Target, universal stress protein G: MYKTIIMPVDVFEMELSDKAIRHAEFLAQQDGVIHLLHVLPGSASMSLHRFAADVRRFEEHLQHEAETRLQTMVGHFSIDPSRIKTHVRFGSVRDVVNEMAKSWMRMSW

Starting antibody Fv, numbered sequentially along each chain: VH: QVQLVQSGAEVKKPGASVKVSCKASGYLVIMYYMHWVRQAPGQGLEWMGRISIYLGKIKYAPRLQDRVTMTRDTSTSTVYMELSSLRSEDTAVYYCARTDLNLESDYWGQGTTVTVSS VL: DVVMTQSPLSLPVTLGQPASISCKSSQSLLNLLGEMLLHWFQQRPGQSPRRLIYKASNRASGVPDRFSGSGSGTDFTLKISRVEAEDVGVYYCMQSVGYPPTFGQGTRLEIK

The two are predicted to dock like this:
Amino acid sequence: MYKTIIMPVDVFEMELSDKAIRHAEFLAQQDGVIHLLHVLPGSASMSLHRFAADVRRFEEHLQHEAETRLQTMVGHFSIDPSRIKTHVRFGSVRDVVNEMAKSWMRMSW
Amino acid sequence: QVQLVQSGAEVKKPGASVKVSCKASGYLVIMYYMHWVRQAPGQGLEWMGRISIYLGKIKYAPRLQDRVTMTRDTSTSTVYMELSSLRSEDTAVYYCARTDLNLESDYWGQGTTVTVSS
Amino acid sequence: DVVMTQSPLSLPVTLGQPASISCKSSQSLLNLLGEMLLHWFQQRPGQSPRRLIYKASNRASGVPDRFSGSGSGTDFTLKISRVEAEDVGVYYCMQSVGYPPTFGQGTRLEIK
Repeated sequence: MYKTIIMPVDVFEMELSDKAIRHAEFLAQQDGVIHLLHVLPGSASMSLHRFAADVRRFEEHLQHEAETRLQTMVGHFSIDPSRIKTHVRFGSVRDVVNEMAKSWMRMSW
Repeated sequence: QVQLVQSGAEVKKPGASVKVSCKASGYLVIMYYMHWVRQAPGQGLEWMGRISIYLGKIKYAPRLQDRVTMTRDTSTSTVYMELSSLRSEDTAVYYCARTDLNLESDYWGQGTTVTVSS
Repeated sequence: DVVMTQSPLSLPVTLGQPASISCKSSQSLLNLLGEMLLHWFQQRPGQSPRRLIYKASNRASGVPDRFSGSGSGTDFTLKISRVEAEDVGVYYCMQSVGYPPTFGQGTRLEIK
């Protein structure tokens, strides 16, 4: 079983430090995989449905920008880039992390 | 068109509080960041804090964190900045400002003059 | 806090001539995404500030091409190739790599 590290990041506000990168690499050891995850809350928690088309386009732009920024961050790791996966999801960080963990447990069986 | 409209000028005594509003046209409330910046007479700009309405996050300037509160009302597309325990050095023009994620555009309110005098 | 130091603080310029404003930071403004988080703002008399340059060298929407930004690390420059009457005002650099974001003292540009 590979060591699997989920690393939630905020690519728009949070600075990712060299210490955080090295810590994630330490936890992944020699053969683990690091999952860089950016979670967007989505518009479902807001009363904005009369602007649905504009909100959808805004969220598509955010998703694209987050994906691009996550890919750039891969280059700051020292480990093989194939051991780093990037994810942009909508929802809450807790629910997304739990769903990802459940998905990997099913695949491990 | 996107506009930020702030509440009118205020005159306050030392020790009082002031609450400045910033109303956004359209759906600016879902924008990634709304900032508050102030400018004392004849002085430069000072960042006070920001509220990320979409992410639900707030950050305040450390020098002001004990006295500043930022809130939102999504039903009226309005954000608020409240500064308590006012001093004469809090006399300034207070601006709200919105930035987009790629920084190509910004929008600023017209400014709200707050005067603190005895 | 990251200290931002501008020079000059007062800049009288003859109409049509170039102008140059320096901004120095107390630490590098490069983030892990390879972005140089230094921005320039203009405040015309009686108006709210507006962004001119973002990420050291990119012109904001609607900014004339006579404005340009350059620099890296801790040393940055705003240039106006030919000063026009509407360029009168105060110019600020701002960093957004550190917390809190901080501004330079401002440079007042005036026509001689």

All structures and binding outcomes described here are computed predictions, not measurements.

## Step 1: light-chain 32

Light-chain Leu32 to Gly removes a side chain that rests against target Leu16 and His76, at a position whose backbone also hydrogen-bonds to His76. The variant ranks lower than the starting design, which remains the incumbent. No reliable pose emerges, so lost nonpolar contact and a looser loop are only possible explanations.

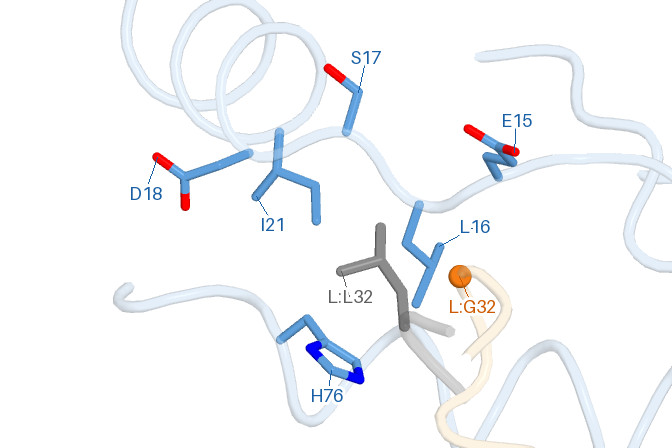
Light-chain Leu32 to Gly near target Leu16 and His76, with the old side chain gray, the new residue orange and target residues blue. Dashes in these pictures mark polar contacts in a single prediction; the text counts only contacts that most of the models share.

## Step 2: heavy-chain 57

Heavy-chain Lys57 to Glu reverses the charge of a residue salt-bridged to target Asp10. The substitution is predicted to be harmful and is dropped. The modelled complex is too uncertain to interpret, although glutamate would be expected to repel the aspartate that lysine attracts.

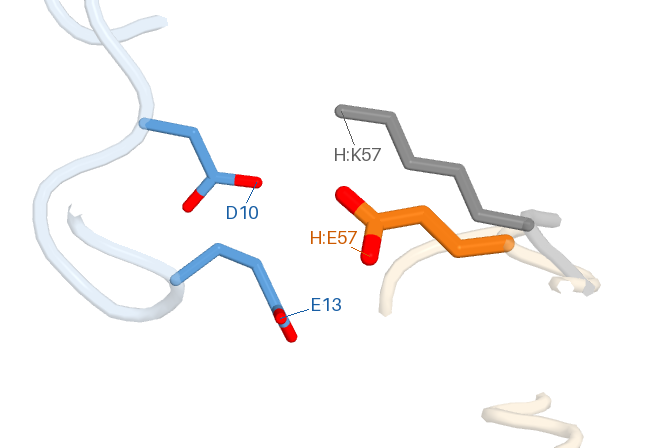
Heavy-chain Lys57 to Glu, with target Asp10 and Glu13.

## Step 3: heavy-chain 101

Heavy-chain Leu101 to Val shortens a CDR-H3 side chain lying against target Phe12 and Leu62. This design scores above the incumbent and replaces it. Valine keeps both partners, and light-chain Lys55 no longer sits close to the similarly charged target Arg69. Relief of that repulsion may contribute, since the local contacts alone do not explain the gain.

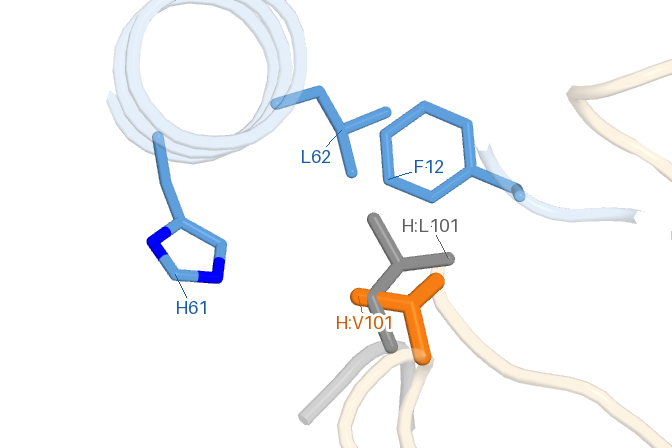
Heavy-chain Leu101 to Val, with target Phe12, His61 and Leu62.

## Step 4: light-chain 34 and 98

Light-chain Gly34 to Asn and Gly98 to Lys add side chains in CDR-L1 and CDR-L3, where neither glycine touches the target consistently. The pair ranks higher and is carried forward.

Asn34 hydrogen-bonds to target His76, and Lys98 forms a salt bridge with target Glu15. Heavy-chain Arg50 and Lys59 give up their bridges to target Glu13 and Glu15, respectively, and join heavy-chain Trp47 around target Met14. The new polar pairings and the enclosure of the methionine probably outweigh the losses, but neither substitution can be credited alone.

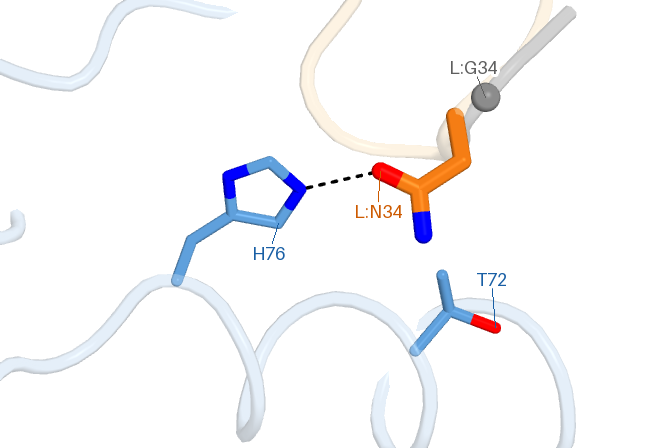
Light-chain Gly34 to Asn, with target Thr72 and His76.

## Step 5: heavy-chain 28 and 101

Heavy-chain Leu28 to Arg accompanies heavy-chain Val101 to Asp. Leu28 touches target Phe51, while Val101 meets target Phe12 and Leu62 and bonds through its backbone to Arg69. The variant scores far below the incumbent.

Arg28 finds no lasting partner. Asp101 keeps the backbone bond and hydrogen-bonds to target His61, but leaves the nonpolar residues and lies near negatively charged target Glu65. Both charges seem poorly suited to hydrophobic sites, though their effects are not separated.

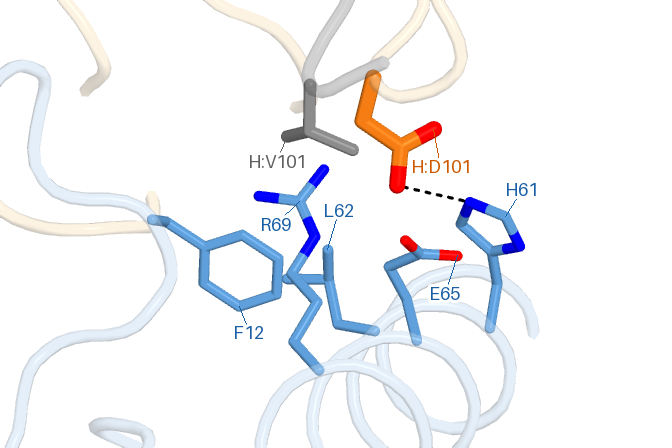
Heavy-chain Val101 to Asp, with target Phe12, His61, Leu62 and Glu65.

## Step 6: heavy-chain 28 and light-chain 99

Heavy-chain Leu28 to Asn alters the CDR-H1 contact with target Phe51, and light-chain Tyr99 to Ile replaces a residue whose backbone hydrogen-bonds to target Glu15. Together they are predicted to be helpful, and both enter the incumbent.

Asn28 retains target Phe51, reaches Val55 and hydrogen-bonds to the target backbone at Leu48 and Arg50. Ile99 keeps its backbone bond and settles against target Met14 and Glu15. The gain could come from a short amide matching the backbone's polar groups, from added nonpolar contact, or from both.

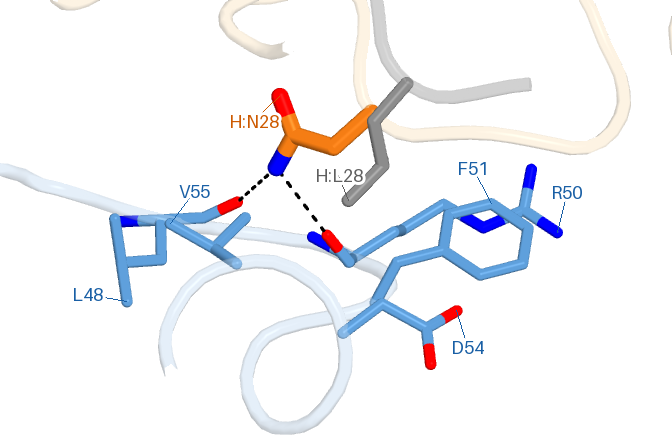
Heavy-chain Leu28 to Asn, with target Leu48, Arg50, Phe51 and Val55.

## Step 7: heavy-chain 54

Heavy-chain Tyr54 to Lys replaces a CDR-H2 residue nestled among target Pro41, Ser43, Met46, Phe58 and Leu62, with hydrogen bonds to Glu59 and the Gly42 backbone. The design ranks far lower. Lysine holds only target Pro41 and the Gly42 bond, the pose shifts, and heavy-chain Asn28 loses its bonds to the target backbone. A flexible, charged chain apparently cannot fill this largely nonpolar site as the ring does.

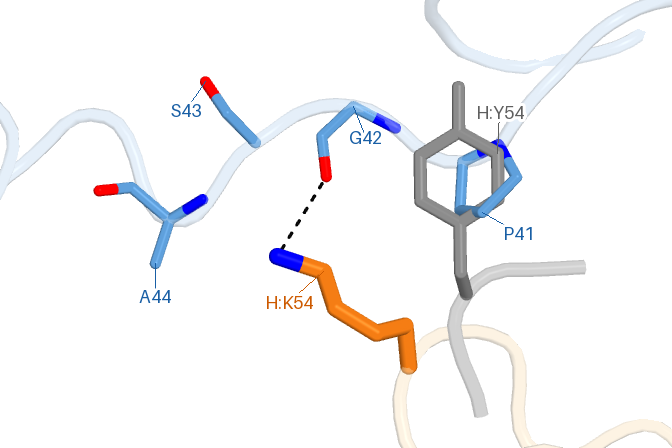
Heavy-chain Tyr54 to Lys near target Pro41, Gly42 and Ser43, with the old binder superposed on the new pose.

## Step 8: light-chain 32

Light-chain Leu32 to His changes a residue that now touches target Leu16, Ser17, Asp18 and His76. It scores below the incumbent. Histidine preserves the backbone bond to target His76 but lies against Glu15 and Met73 instead, and the heavy-chain contacts around target Met14 fall away. Taken with the glycine result, this suggests that leucine's nonpolar bulk fits the site better.

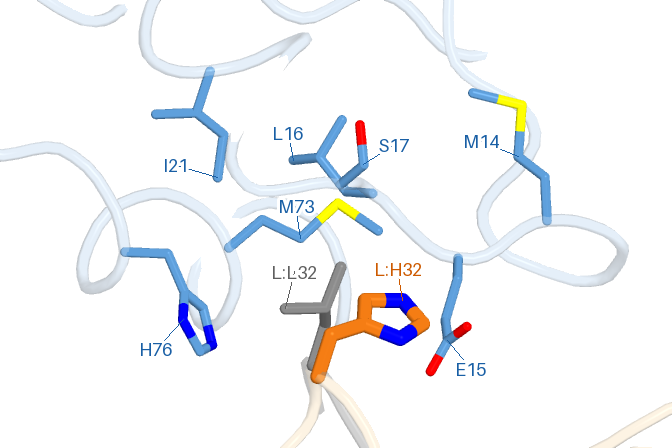
Light-chain Leu32 to His, with target Glu15, Leu16, Met73 and His76.

## Step 9: heavy-chain 28 and light-chain 33

Heavy-chain Asn28 to Glu replaces the amide bonded to the target backbone, while light-chain Leu33 to Met changes a neighbor of target Leu16, Arg69 and Thr72. The combination ranks lower. Met33 keeps the same partners, whereas Glu28 retains only target Phe51. The lost hydrogen bonds are a plausible cause, as glutamate is longer and lacks the amide donor, but a cost from methionine cannot be excluded.

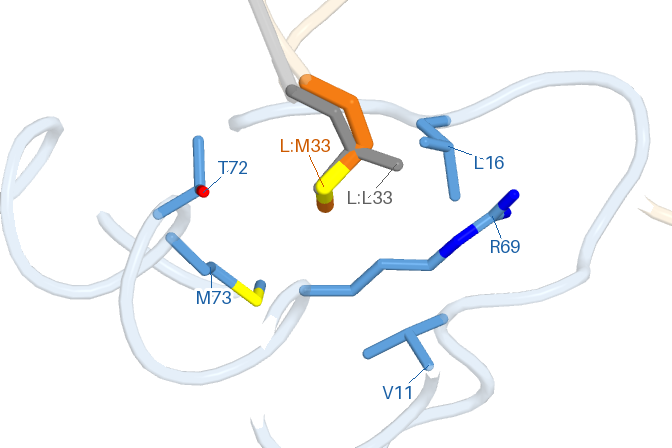
Light-chain Leu33 to Met, with target Leu16, Arg69 and Thr72.

## Step 10: light-chain 96

Light-chain Ser96 to Ile enlarges a CDR-L3 residue that only grazes target Met14. The prediction is that this is harmful. Isoleucine makes fuller contact with the methionine, but heavy-chain Tyr32 and Val101 lose target Phe58. Added bulk here may disturb the fit elsewhere.

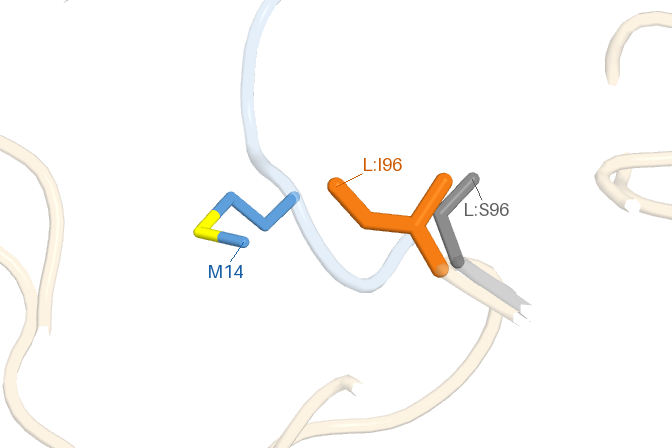
Light-chain Ser96 to Ile, with target Met14.

## Step 11: heavy-chain 57 and light-chain 34

Heavy-chain Lys57 to Arg and light-chain Asn34 to Asp alter the salt bridge to target Asp10 and the hydrogen bond to target His76, respectively. The result ranks lower than the incumbent. Both interactions survive, so they do not explain the decline. Indirect effects may matter: heavy-chain Lys59 leaves target Met14, and light-chain Ile99 loses its backbone bond to target Glu15.

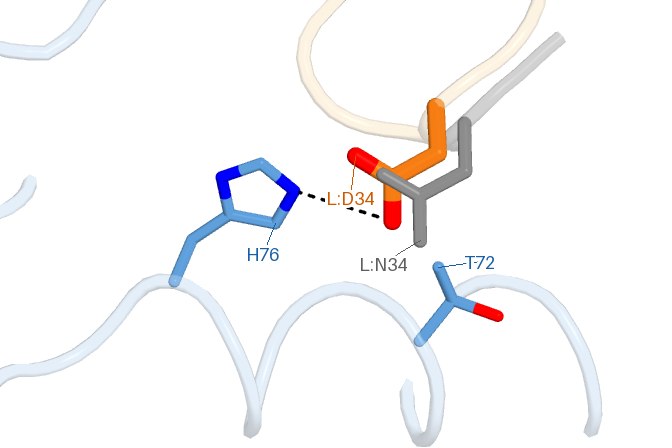
Light-chain Asn34 to Asp, with target Thr72 and His76.

## Step 12: heavy-chain 54 and 101

Heavy-chain Tyr54 to Trp is paired with heavy-chain Val101 to Glu. Both old residues touch target Phe58 and Leu62, and the tyrosine hydrogen-bonds to target Gly42 and Glu59. The pair is predicted to be very harmful.

Trp54 keeps broad nonpolar contact but neither hydrogen bond. Glu101 bonds to target His61 and stays on Phe12, yet releases Phe58 and Leu62. Heavy-chain Asn28 also loses its bonds to the target backbone. The bulkier ring without a hydroxyl and the acid on a hydrophobic patch could each contribute.

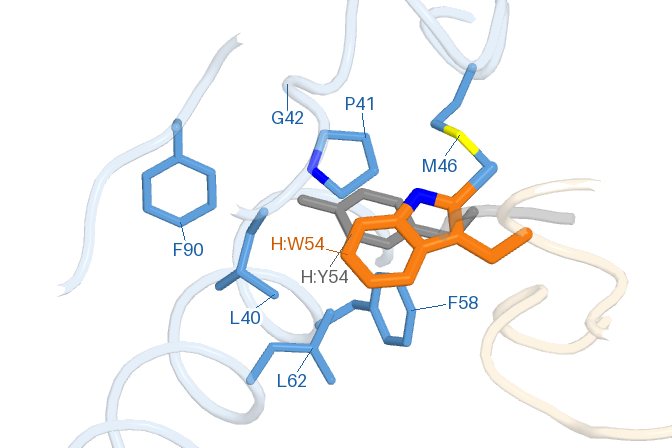
Heavy-chain Tyr54 to Trp, with target Leu40, Pro41, Met46, Phe58 and Leu62.

## Step 13: heavy-chain 31 and light-chain 99

Heavy-chain Met31 to Phe changes a residue lying along target Asp54, Val55 and Phe58, and light-chain Ile99 to Arg changes one against target Met14 and Glu15. This variant scores far below the incumbent.

Phe31 meets the same residues, although nearby heavy-chain Asn28 loses its hydrogen bonds. Arg99 gains a salt bridge to target Glu15 but gives up its backbone bond and the Met14 contact. The bridge seems insufficient to offset these losses, and either substitution may be responsible.

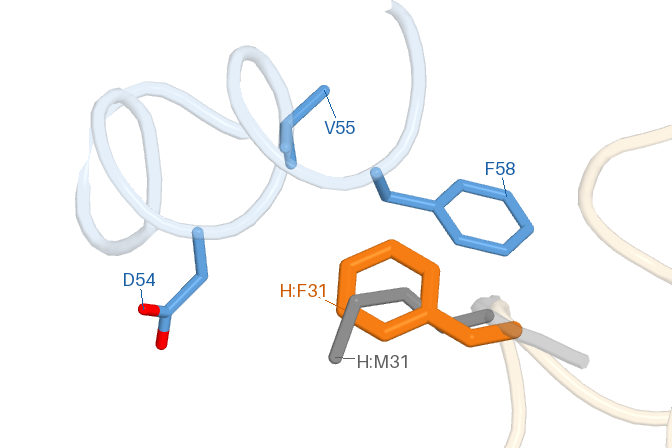
Heavy-chain Met31 to Phe, with target Asp54, Val55 and Phe58.

## Step 14: light-chain 31 and 96

Light-chain Asn31 to Asp and Ser96 to Gly affect marginal contacts, the former with target Leu16 and His76 and the latter with target Met14. The design ranks lower. Asp31 still brushes target His76 and Gly96 target Met14, while heavy-chain Tyr32 and Val101 part from target Phe58. The local contacts offer no clear reason.

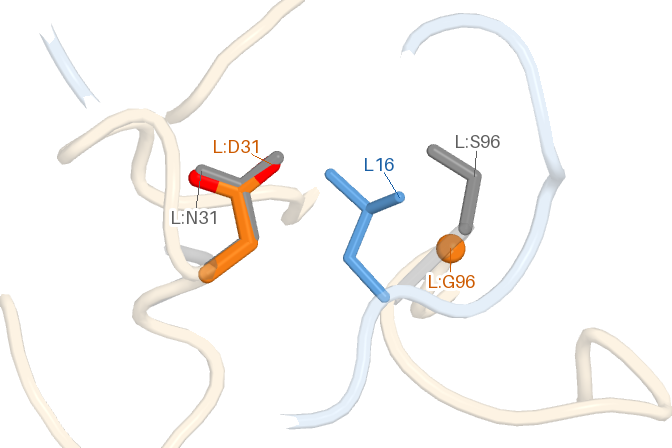
Light-chain Asn31 to Asp and Ser96 to Gly, with target Leu16.

## Step 15: heavy-chain 55 and light-chain 98

Heavy-chain Leu55 to Phe enlarges a neighbor of target Phe12, and light-chain Lys98 to Gln neutralizes the salt-bridge partner of target Glu15. Together they score below the incumbent. Phe55 additionally reaches target Pro41 and Leu62, but Gln98 has no stable contact. Heavy-chain Lys59 returns to target Glu15, and heavy-chain Trp47 and Arg50 leave target Met14. This partial reversal of step 4 may cost more than the ring adds.

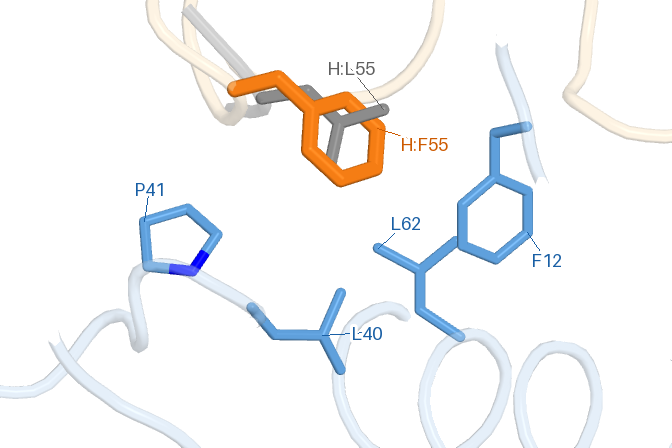
Heavy-chain Leu55 to Phe, with target Phe12, Pro41 and Leu62.

## Final design and target preferences

The best design overall is the incumbent from step 6: VH: QVQLVQSGAEVKKPGASVKVSCKASGYNVIMYYMHWVRQAPGQGLEWMGRISIYLGKIKYAPRLQDRVTMTRDTSTSTVYMELSSLRSEDTAVYYCARTDVNLESDYWGQGTTVTVSS VL: DVVMTQSPLSLPVTLGQPASISCKSSQSLLNLLNEMLLHWFQQRPGQSPRRLIYKASNRASGVPDRFSGSGSGTDFTLKISRVEAEDVGVYYCMQSVKIPPTFGQGTRLEIK

It carries heavy-chain Leu28 to Asn and Leu101 to Val, with light-chain Gly34 to Asn, Gly98 to Lys and Tyr99 to Ile. It ranks far higher than the start, and its interface is predicted with confidence.

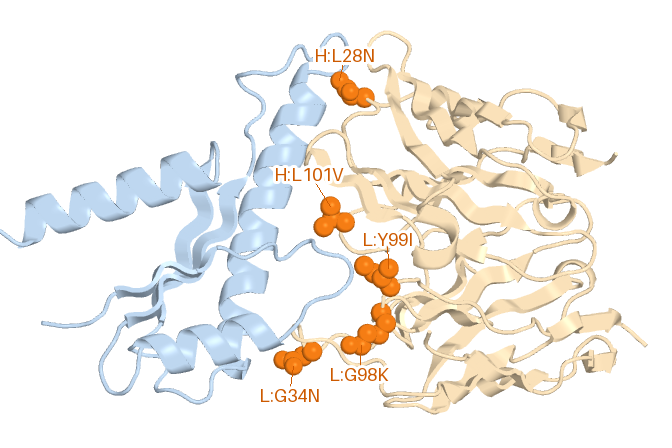
The final complex, with the target pale blue, the binder pale orange and side chains that differ from the start as orange spheres.

The predictions favor covering target Phe12, Phe58 and Leu62 with uncharged side chains: a compact valine at heavy-chain 101 and, at heavy-chain 54, a tyrosine that supplies both a ring and hydrogen bonds. Aliphatic residues appear to suit light-chain 32, beside target Leu16, and light-chain 99, which surrounds target Met14 together with heavy-chain Trp47, Arg50 and Lys59.

The favored polar partners are lysines at heavy-chain 57 and light-chain 98, facing target Asp10 and Glu15, and asparagines at heavy-chain 28 and light-chain 34, facing the target backbone and His76. Support for both asparagines and for light-chain 98 and 99 comes only from paired substitutions.

The predictions disfavor lysine at heavy-chain 54, glutamate at heavy-chain 57, glycine or histidine at light-chain 32, and isoleucine in place of light-chain Ser96. Paired substitutions also argue against acids at heavy-chain 101 and against charged residues at heavy-chain 28 or light-chain 99.